Changing an antibody Fv against bacterial arsenate reductase

The target is a bacterial arsenate reductase (glutaredoxin type), possibly just one domain of it. Its site combines helices and loops, with charged, polar and hydrophobic side chains.

Target sequence: MLKRIFNTSNELSKTIQLLGYNAEDLIRKNEAIFKEKYKGKSLRETEWVAAMIEHPKLMERPIVIGEKKAVVARPAEKLLELL

Starting Fv: VH: DVQLQESGPSLVKPSQTLSLTCSVTGDSISNYNWSWIRKFPGNRLEYMGYVNYDGDALYNPSLKSRISITRDTSKNQYYLDLNSVTTEDTATYYCANLSFSYWGQGTLVTVSA VL: DIVLTQSPATLSVTPGNSVSLSCRASQSVLDLLHWYQQKSHESPRLLIKFASTLESGIPSRFSGSGSGTDFTLSINSVETEDFGMYFCQQSLNIPYTFGGGTKLEIK

The two are predicted to dock like this:
């Protein structure tokens, strides 16, 4: 399932678990909003999740969600991990 | 600095549609998720829903048949429409960002015959 | 919906004394619990985010603690400008929900 939008912190946190990530691993650190508001800060897992919910450009996209795992669809061969 | 300002009618008759505008300055609305909240007489706050950065909305299930939240990126505004209002919809209506760190000043809307 | 129960409903205090306000959630909200102050005829003002993180510009006499289902807002040495309503709010799930509020008033 291709996923570009997360509506709640609970939904995104579950997806991060399926990715096998920490929330910070999903952050796009080259975005202006990251450099302006978040660079150099030590945030908790839930705070990173909330930042991505508030500022969707922070999050790596798209994410493909399978039954037991998820992948960031970059590069495209990462989709093979769902099989 | 991000600022939000509600505008719209202060009096609406029962069965009509309540329509409000939130004007946003200091940043583009297409970069964020934006909410509507209301406060009833007696100090009860209710989250109504939000419109996301793609223009899709998510609503409080208690309102989903009556509520519409939309946006106009060219005007940097987002909107609330609440259909079929009753006196129970009398409240102060606020716009806010999704993390609620910025709030509009609030606008009192009275629903009365 | 996640219900947030605030207690007490009203808290009378003499300025200079310290107080604690309680918020309890009907299920765990992790640390996604936030505290707001609202004075008469004003918009809510964010005080504490993520249970314990002080918002920029908020006086250090405000502090928050707790996680899961039990949360506390503490005001050390209450000042006259602190009187008003206090609300907790969860951001774990939609709909976001608020507590019923605690009114802090002069004794």
């Amino acid at each position: 399932m291709l996923k570009r939008i997360f509506n709640t912190s609970n939904e995104l946190s579950k997806t991060i678990q399926l990715l096998g990530y920490n929330a910070e691993d999903l952050i796009r650190k080259n975005e202006a909003i990251f450099k302006e508001k978040y660079k150099g800060k030590s945030l908790r897992e839930t705070e990173w999740v909330a930042a991505m919910i508030e500022h969707p450009k922070l999050m790596e996209r798209p994410i493909v969600i399978g039954e037991k795992k998820a992948v960031v669809a970059r590069p495209a061969e990462k989709l093979l991990e769902l099989l | 600095d991000v600022q939000l300002q509600e505008s719209g009618p202060s009096l609406v008759k029962p069965s009509q549609t309540l329509s409000l505008t939130c004007s946003v300055t200091g940043d583009s609305i297409s970069n964020y998720n934006w909410s509507w909240i209301r406060k009833f007489p007696g100090n009860r706050l209710e989250y109504m829903g939000y419109v996301n950065y793609d223009g899709d909305a998510l609503y409080n299930p208690s309102l989903k048949s009556r509520i519409s939240i939309t946006r106009d990126t060219s005007k940097n505004q987002y909107y609330l429409d609440l259909n079929s209002v009753t006196t129970e919809d009398t409240a102060t209506y606020y716009c806010a960002n999704l993390s609620f760190s910025y709030w509009g000043q609030g606008t009192l809307v009275t629903v009365s015959a | 919906d996640i219900v947030l129960t605030q207690s007490p409903a009203t808290l009378s205090v003499t300025p200079g004394n310290s107080v604690s306000l309680s918020c309890r959630a009907s299920q765990s909200v992790l640390d996604l619990l936030h505290w707001y102050q609202q004075k008469s005829h004003e918009s809510p003002r964010l005080l504490i985010k993520f249970a314990s993180t002080l918002e920029s510009g908020i006086p250090s006499r405000f502090s928050g603690s707790g996680s899961g289902t039990d949360f506390t807002l503490s005001i050390n040495s209450v000042e006259t400008e602190d009187f008003g309503m206090y609300f907790c709010q969860q951001s774990l799930n939609i709909p976001y929900t608020f507590g019923g509020g605690t009114k802090l008033e002069i004794k």

Every structure and binding outcome here is computed, not measured. Heavy and light chain residues carry H: and L:, target residues have no prefix, and numbering is sequential along each chain. The site spans Ile5 to Asn10 and Arg44 to Glu60. Each step is compared with the baseline, the best design so far, and only improvements carry forward.

Step 1. H:p.Tyr50Leu replaces a CDR-H2 tyrosine that hydrogen-bonds to the side chain and backbone of Asn7. Is the binder predicted to become less sticky toward the target?

Result: No, the prediction is stickier, and this becomes the baseline. Leucine only grazes Asn7. The contacts do not explain the gain, but those hydrogen bonds appear dispensable.

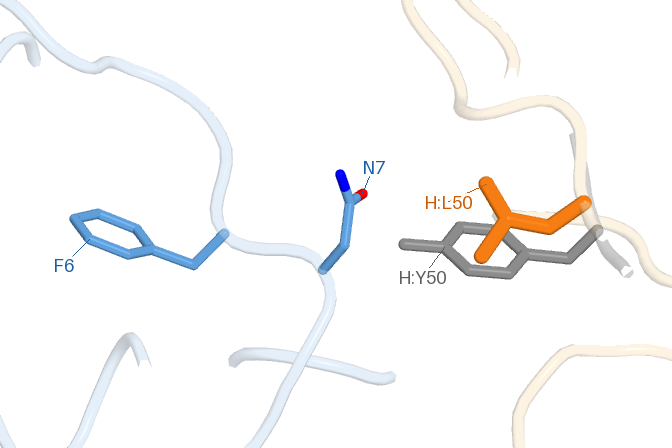
H:p.Tyr50Leu beside Phe6 and Asn7, with the old side chain gray, the new one orange and target residues blue. Dashes in these pictures mark polar contacts in a single prediction; a bond that most other predictions lack is treated as absent in the text.

Step 2 combines H:p.Asn33Met, H:p.Asp54Val, L:p.Asp31Gly and L:p.Leu92Tyr. H:Asn33 brushes Ile53 and Pro56, and H:Asp54 rests against Ile5. L:Asp31 salt-bridges Arg44 and hydrogen-bonds to Thr46, while L:Leu92 lies against Asn10, bonded backbone to backbone. True or false: these changes strengthen predicted binding.

Result: False; predicted binding gets far weaker, and no reliable complex emerges. Removing the charge that pairs with Arg44 is a plausible cause, though no change is isolated.

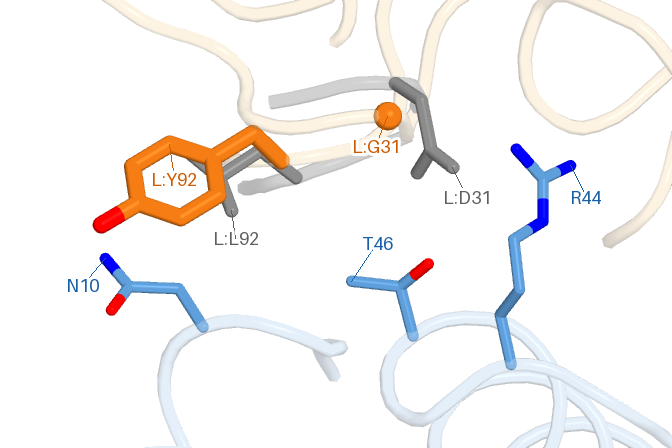
L:p.Leu92Tyr and L:p.Asp31Gly with Asn10, Arg44 and Thr46.

Step 3 pairs H:p.Leu50Met, at the edge of Asn7, with L:p.Leu32Ala, where a CDR-L1 leucine presses against Thr46. Pick the word for predicted binding: stronger or weaker?

Result: Much weaker in the prediction, with the binder's placement uncertain. Alanine may be too short to cover Thr46, but the methionine could also contribute.

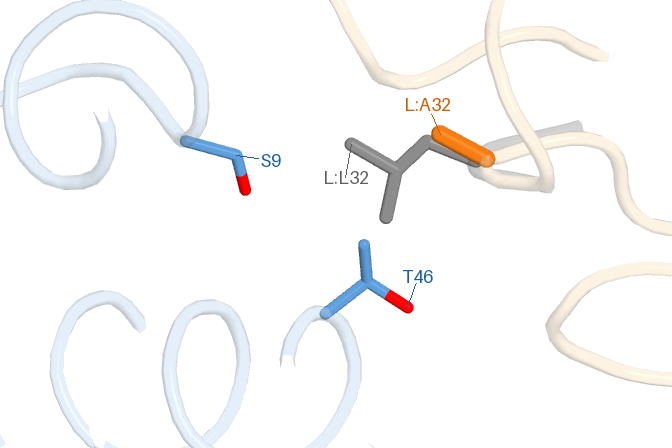
L:p.Leu32Ala with Ser9 and Thr46.

Step 4 makes L:p.Ser52Arg and L:p.Asn93Asp. The CDR-L2 serine skims Arg44, and the CDR-L3 asparagine touches and hydrogen-bonds to Asn10. Is predicted binding lower or higher?

Result: Higher, as modelled, and both changes join the baseline. L:Asp93 bonds to Thr8 as well as Asn10, as suits a carboxylate facing hydrogen-bond donors. L:Arg52 lies against Arg44 despite their like charges. Either change could account for the gain.

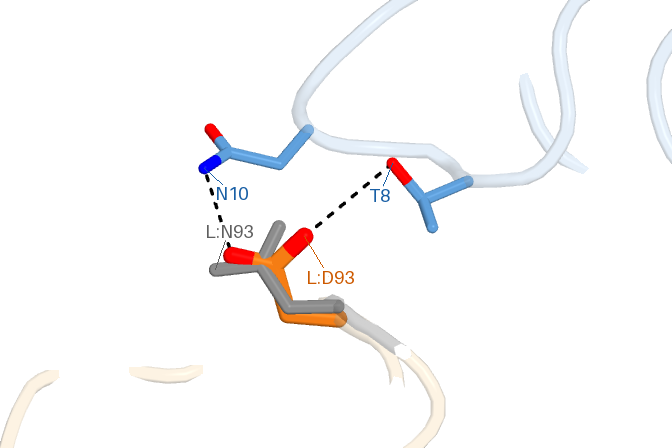
L:p.Asn93Asp with Thr8 and Asn10.

Step 5 makes H:p.Asn31Asp, where a CDR-H1 asparagine brushes Pro56 and Lys57, and L:p.Asp93Thr, replacing the partner of Thr8 and Asn10. Is the binder predicted to become less sticky?

Result: Yes, it is expected to be less sticky. H:Asp31 gains a salt bridge to Lys57, but L:Thr93 scarcely reaches Thr8 or Asn10. The lost hydrogen bonds may outweigh the new ion pair.

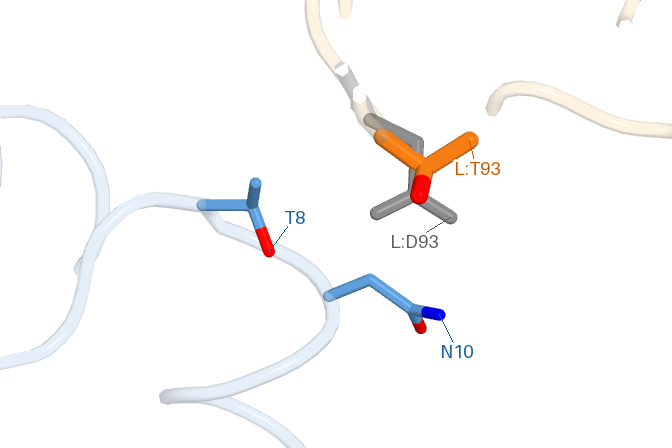
L:p.Asp93Thr with Thr8 and Asn10.

Step 6. H:p.Asp54Gly removes a CDR-H2 side chain that rests against Ile5. True or false: this strengthens predicted binding.

Result: False; predicted binding is essentially unchanged, so the baseline stays. Glycine hardly meets Ile5, and H:Tyr53 trades its hydrogen bond to Arg61 for contact with Glu60. A charged aspartate probably offers little to a hydrophobic isoleucine.

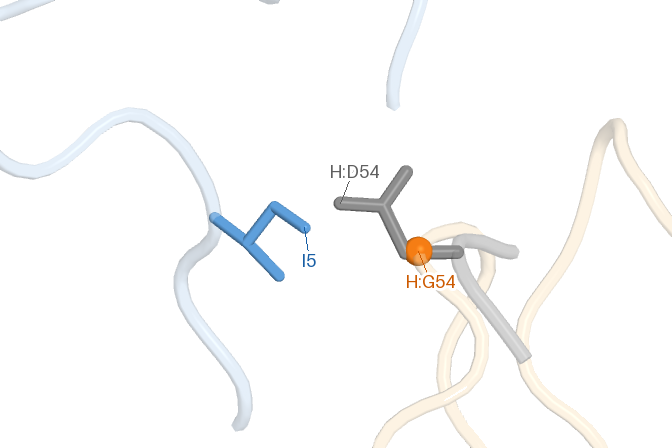
H:p.Asp54Gly beside Ile5.

Step 7 combines H:p.Asp54Gly, again at Ile5, with H:p.Leu98Gly, H:p.Phe100Leu and H:p.Ser101Ile in CDR-H3. H:Leu98 leans on Ile53, while the other two have no lasting target contact. Is predicted binding stronger or weaker?

Result: Stronger, by prediction, and all four enter the baseline. H:Gly98 and H:Leu100 stay clear of the target, and H:Ile101 just reaches Glu54. Hydrogen bonds from H:Asn33 to Ile53 and from H:Tyr53 to Arg61 disappear, so contacts do not explain the gain. Since H:Gly54 alone is neutral, a reshaped CDR-H3 may be involved.

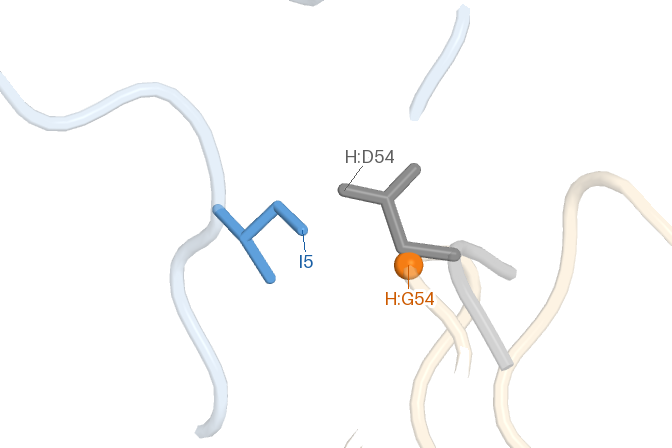
H:p.Asp54Gly, one of this step's changes, beside Ile5.

Step 8 makes H:p.Asn31Ile, H:p.Tyr53Ser, L:p.Leu92Gly and L:p.Asp93Ser. H:Asn31 touches Lys57, and H:Tyr53 covers Ile5 and Pro56 while bonding to the Arg4 backbone. Both light chain residues hold Asn10, and L:Asp93 also bonds to Thr8. Is predicted binding lower or higher?

Result: Far lower in the prediction, with no dependable binding arrangement. Shrinking side chains at two separate patches probably removes too much support, though the changes cannot be judged individually.

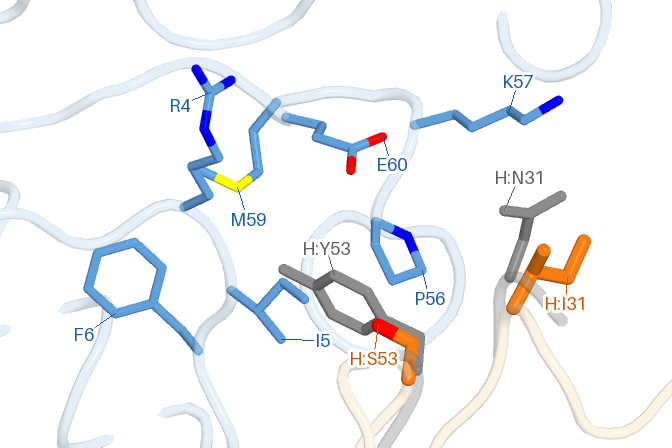
H:p.Tyr53Ser and H:p.Asn31Ile with Arg4, Ile5, Phe6, Pro56, Lys57, Met59 and Glu60.

Step 9 pairs L:p.Thr53Ser, at a CDR-L2 hydrogen bond to Arg44, with L:p.Asp93Leu, at the bonds to Thr8 and Asn10. Is the binder predicted to become less sticky?

Result: Yes, much less sticky, as computed. L:Ser53 keeps the Arg44 bond and adds one to Glu47, but L:Leu93 only skims Asn10. L:Leu92 also loses its backbone bond to Asn10, and L:Leu30 leaves Thr46. The likelier culprit is the new leucine, whose side chain cannot hydrogen-bond.

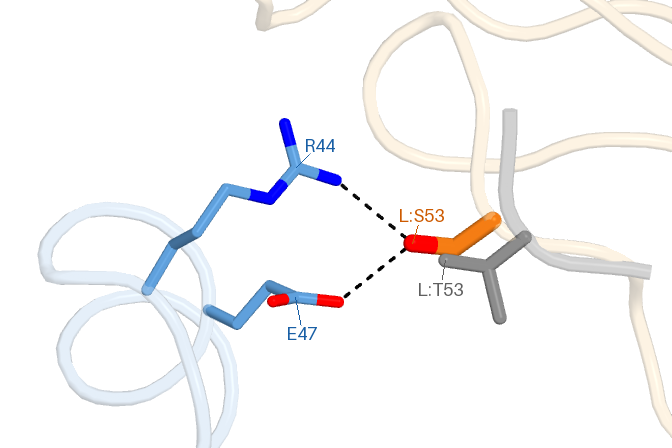
L:p.Thr53Ser with Arg44 and Glu47.

Step 10. L:p.Leu92Asn replaces the CDR-L3 leucine that lies against Asn10 and bonds to its backbone. True or false: this strengthens predicted binding.

Result: False; predicted binding gets weaker. The backbone bond survives, but the packing goes, as does the bond from L:Asp93 to Thr8. A nonpolar side chain here may both cover Asn10 and steady the loop.

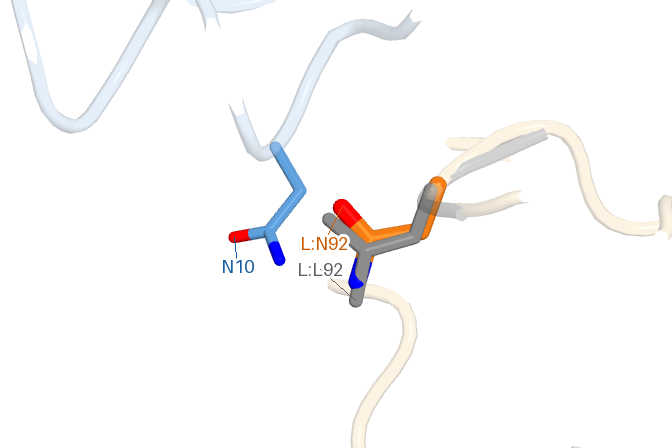
L:p.Leu92Asn beside Asn10.

Step 11. H:p.Asn31Tyr enlarges the residue touching Lys57. Is predicted binding stronger or weaker?

Result: Neither; the prediction is about equal, and the baseline stands. Tyrosine also rests against Lys57, so its ring seems to find nothing extra.

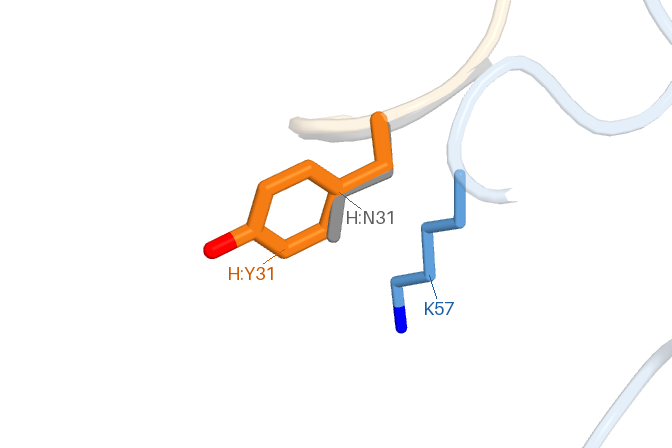
H:p.Asn31Tyr beside Lys57.

Step 12. L:p.Ser91Gly trims a CDR-L3 residue that grazes Ser9. Is predicted binding lower or higher?

Result: Neither; predicted binding is essentially the same, and serine stays. Glycine grazes Ser9 too, while H:Asn31 slips off Lys57. The hydroxyl apparently contributes little.

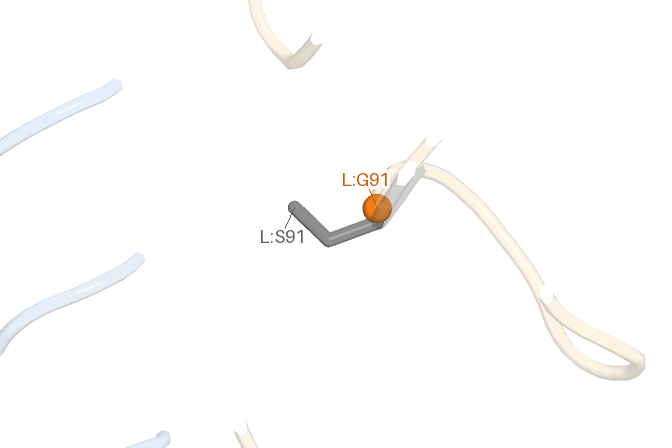
L:p.Ser91Gly, with no target residue near enough to draw.

Step 13 makes H:p.Tyr53Glu and L:p.Asp31Tyr. H:Tyr53 covers Ile5 and Pro56 and bonds to the Arg4 backbone, while L:Asp31 holds Arg44 and Thr46. Is the binder predicted to become less sticky?

Result: Yes, it is modelled as less sticky. H:Glu53 keeps the packing and swaps the Arg4 bond for a salt bridge to Arg61. L:Tyr31 merely leans on Arg44, giving up the salt bridge and Thr46, and L:Thr53 loses its Arg44 bond. Disrupting that polar network may cost more than the new bridge repays.

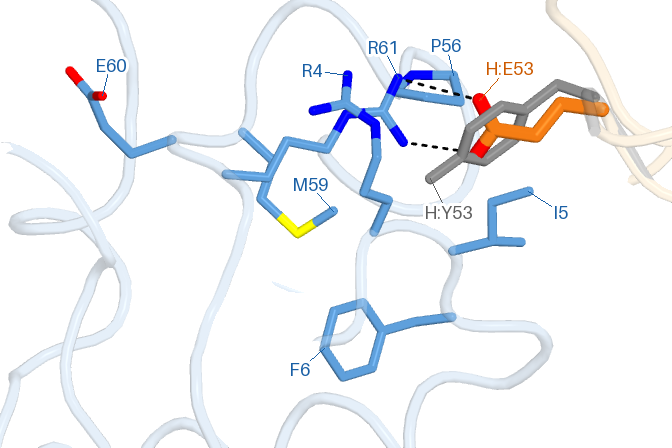
H:p.Tyr53Glu with Arg4, Ile5, Phe6, Pro56, Met59, Glu60 and Arg61.

Step 14. L:p.Leu30Phe replaces a CDR-L1 leucine that sits against Thr46. True or false: this strengthens predicted binding.

Result: False; predicted binding hardly moves, and leucine remains. Phenylalanine makes only slight contact with Thr46, suggesting that close packing from this position is optional.

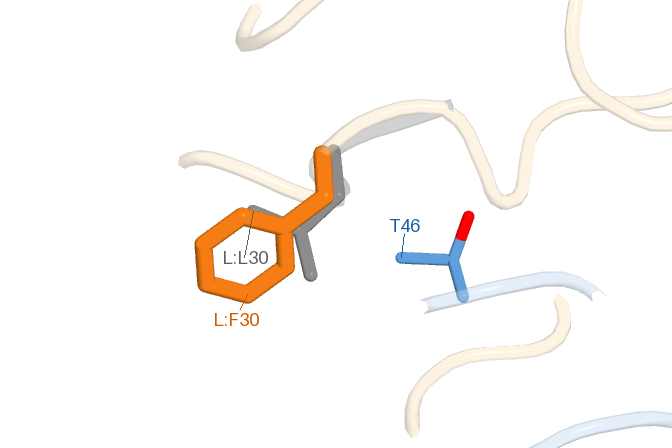
L:p.Leu30Phe beside Thr46.

Step 15. H:p.Gly54Leu adds a side chain where glycine scarcely meets Ile5. Is predicted binding stronger or weaker?

Result: Stronger, as modelled, and this becomes the baseline. Leucine nestles against Ile5, probably a better hydrophobic match than aspartate or glycine offers. H:Asn33 regains its bond to the Ile53 backbone, and H:Tyr53 shifts its hydrogen bond from Arg4 to Glu60.

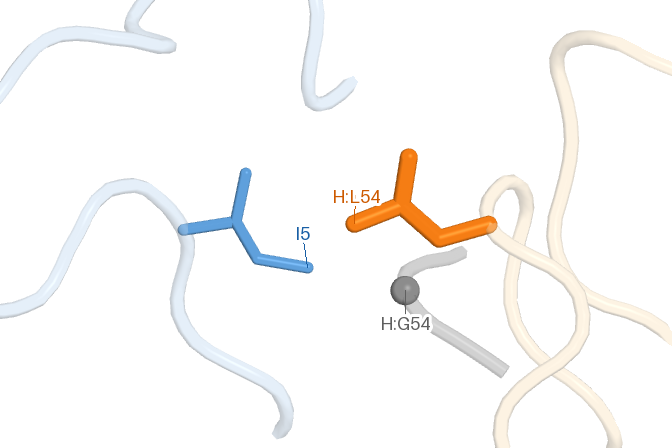
H:p.Gly54Leu beside Ile5.

Step 16 combines H:p.Ile101Val, L:p.Arg52Lys, L:p.Thr53Met and L:p.Leu92Phe. H:Ile101 brushes Glu54, L:Arg52 lies against Arg44, L:Thr53 hydrogen-bonds to Arg44, and L:Leu92 holds Asn10. Is predicted binding lower or higher?

Result: Much lower, by prediction. H:Val101 and L:Lys52 lose contact with the target, L:Met53 rests on Glu47 instead of Arg44, and L:Phe92 still holds Asn10. Packing from H:Leu54 on Ile5 and L:Leu32 on Thr46 also goes. Loosening the grip on Arg44 is a plausible cause, though not isolated.

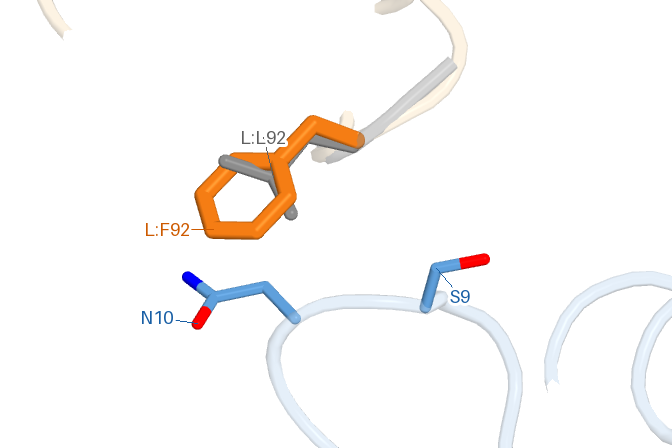
L:p.Leu92Phe, one of this step's changes, with Ser9 and Asn10.

Step 17. L:p.Leu92Phe alone replaces the leucine holding Asn10. Is the binder predicted to become less sticky?

Result: No, it is predicted to be about equally sticky, and the baseline stays. Phenylalanine keeps the Asn10 contacts and adds a backbone bond to Ser9, while H:Leu54 leaves Ile5. The position seems to accept either large nonpolar residue, which points to the other changes in step 16 for that loss.

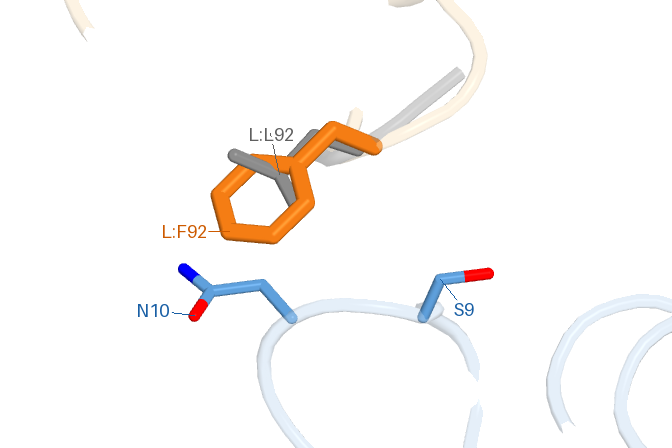
L:p.Leu92Phe with Ser9 and Asn10.

The best design comes from step 15 and is predicted, with a confident interface, to bind far better than the start. It carries H:p.Tyr50Leu, H:p.Asp54Leu, H:p.Leu98Gly, H:p.Phe100Leu, H:p.Ser101Ile, L:p.Ser52Arg and L:p.Asn93Asp.

Final Fv: VH: DVQLQESGPSLVKPSQTLSLTCSVTGDSISNYNWSWIRKFPGNRLEYMGLVNYLGDALYNPSLKSRISITRDTSKNQYYLDLNSVTTEDTATYYCANGSLIYWGQGTLVTVSA VL: DIVLTQSPATLSVTPGNSVSLSCRASQSVLDLLHWYQQKSHESPRLLIKFARTLESGIPSRFSGSGSGTDFTLSINSVETEDFGMYFCQQSLDIPYTFGGGTKLEIK

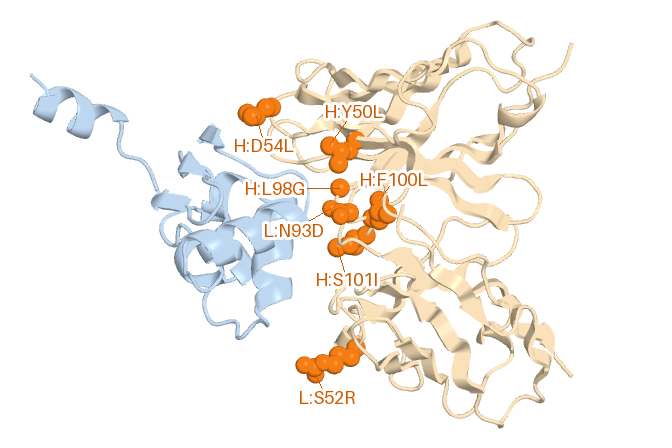
The whole final complex, with the target pale blue, the binder pale orange and side chains that differ from the start as orange spheres.

What does this target want? Around Arg44 and Thr46, the predictions favor an acidic L:Asp31, a hydrogen-bonding L:Thr53 and a nonpolar L:Leu32, with L:Phe50 covering Glu47 and Ala50. At Asn10, they favor a large nonpolar residue at L:92 beside aspartate at L:93. On the heavy chain, they favor leucine at H:54 against Ile5, next to H:Tyr53 over Ile5 and Pro56, and leucine over tyrosine at H:50. H:Ser99 also bonds to Glu54 in the final model, while H:31, L:30 and L:91 each tolerate a substitution.

The predictions argue against asparagine at L:92, and against giving up the polar contacts at Arg44 or Asn10, even for a new salt bridge elsewhere. That last advice rests on combined changes, so it applies more firmly to each patch than to any single residue.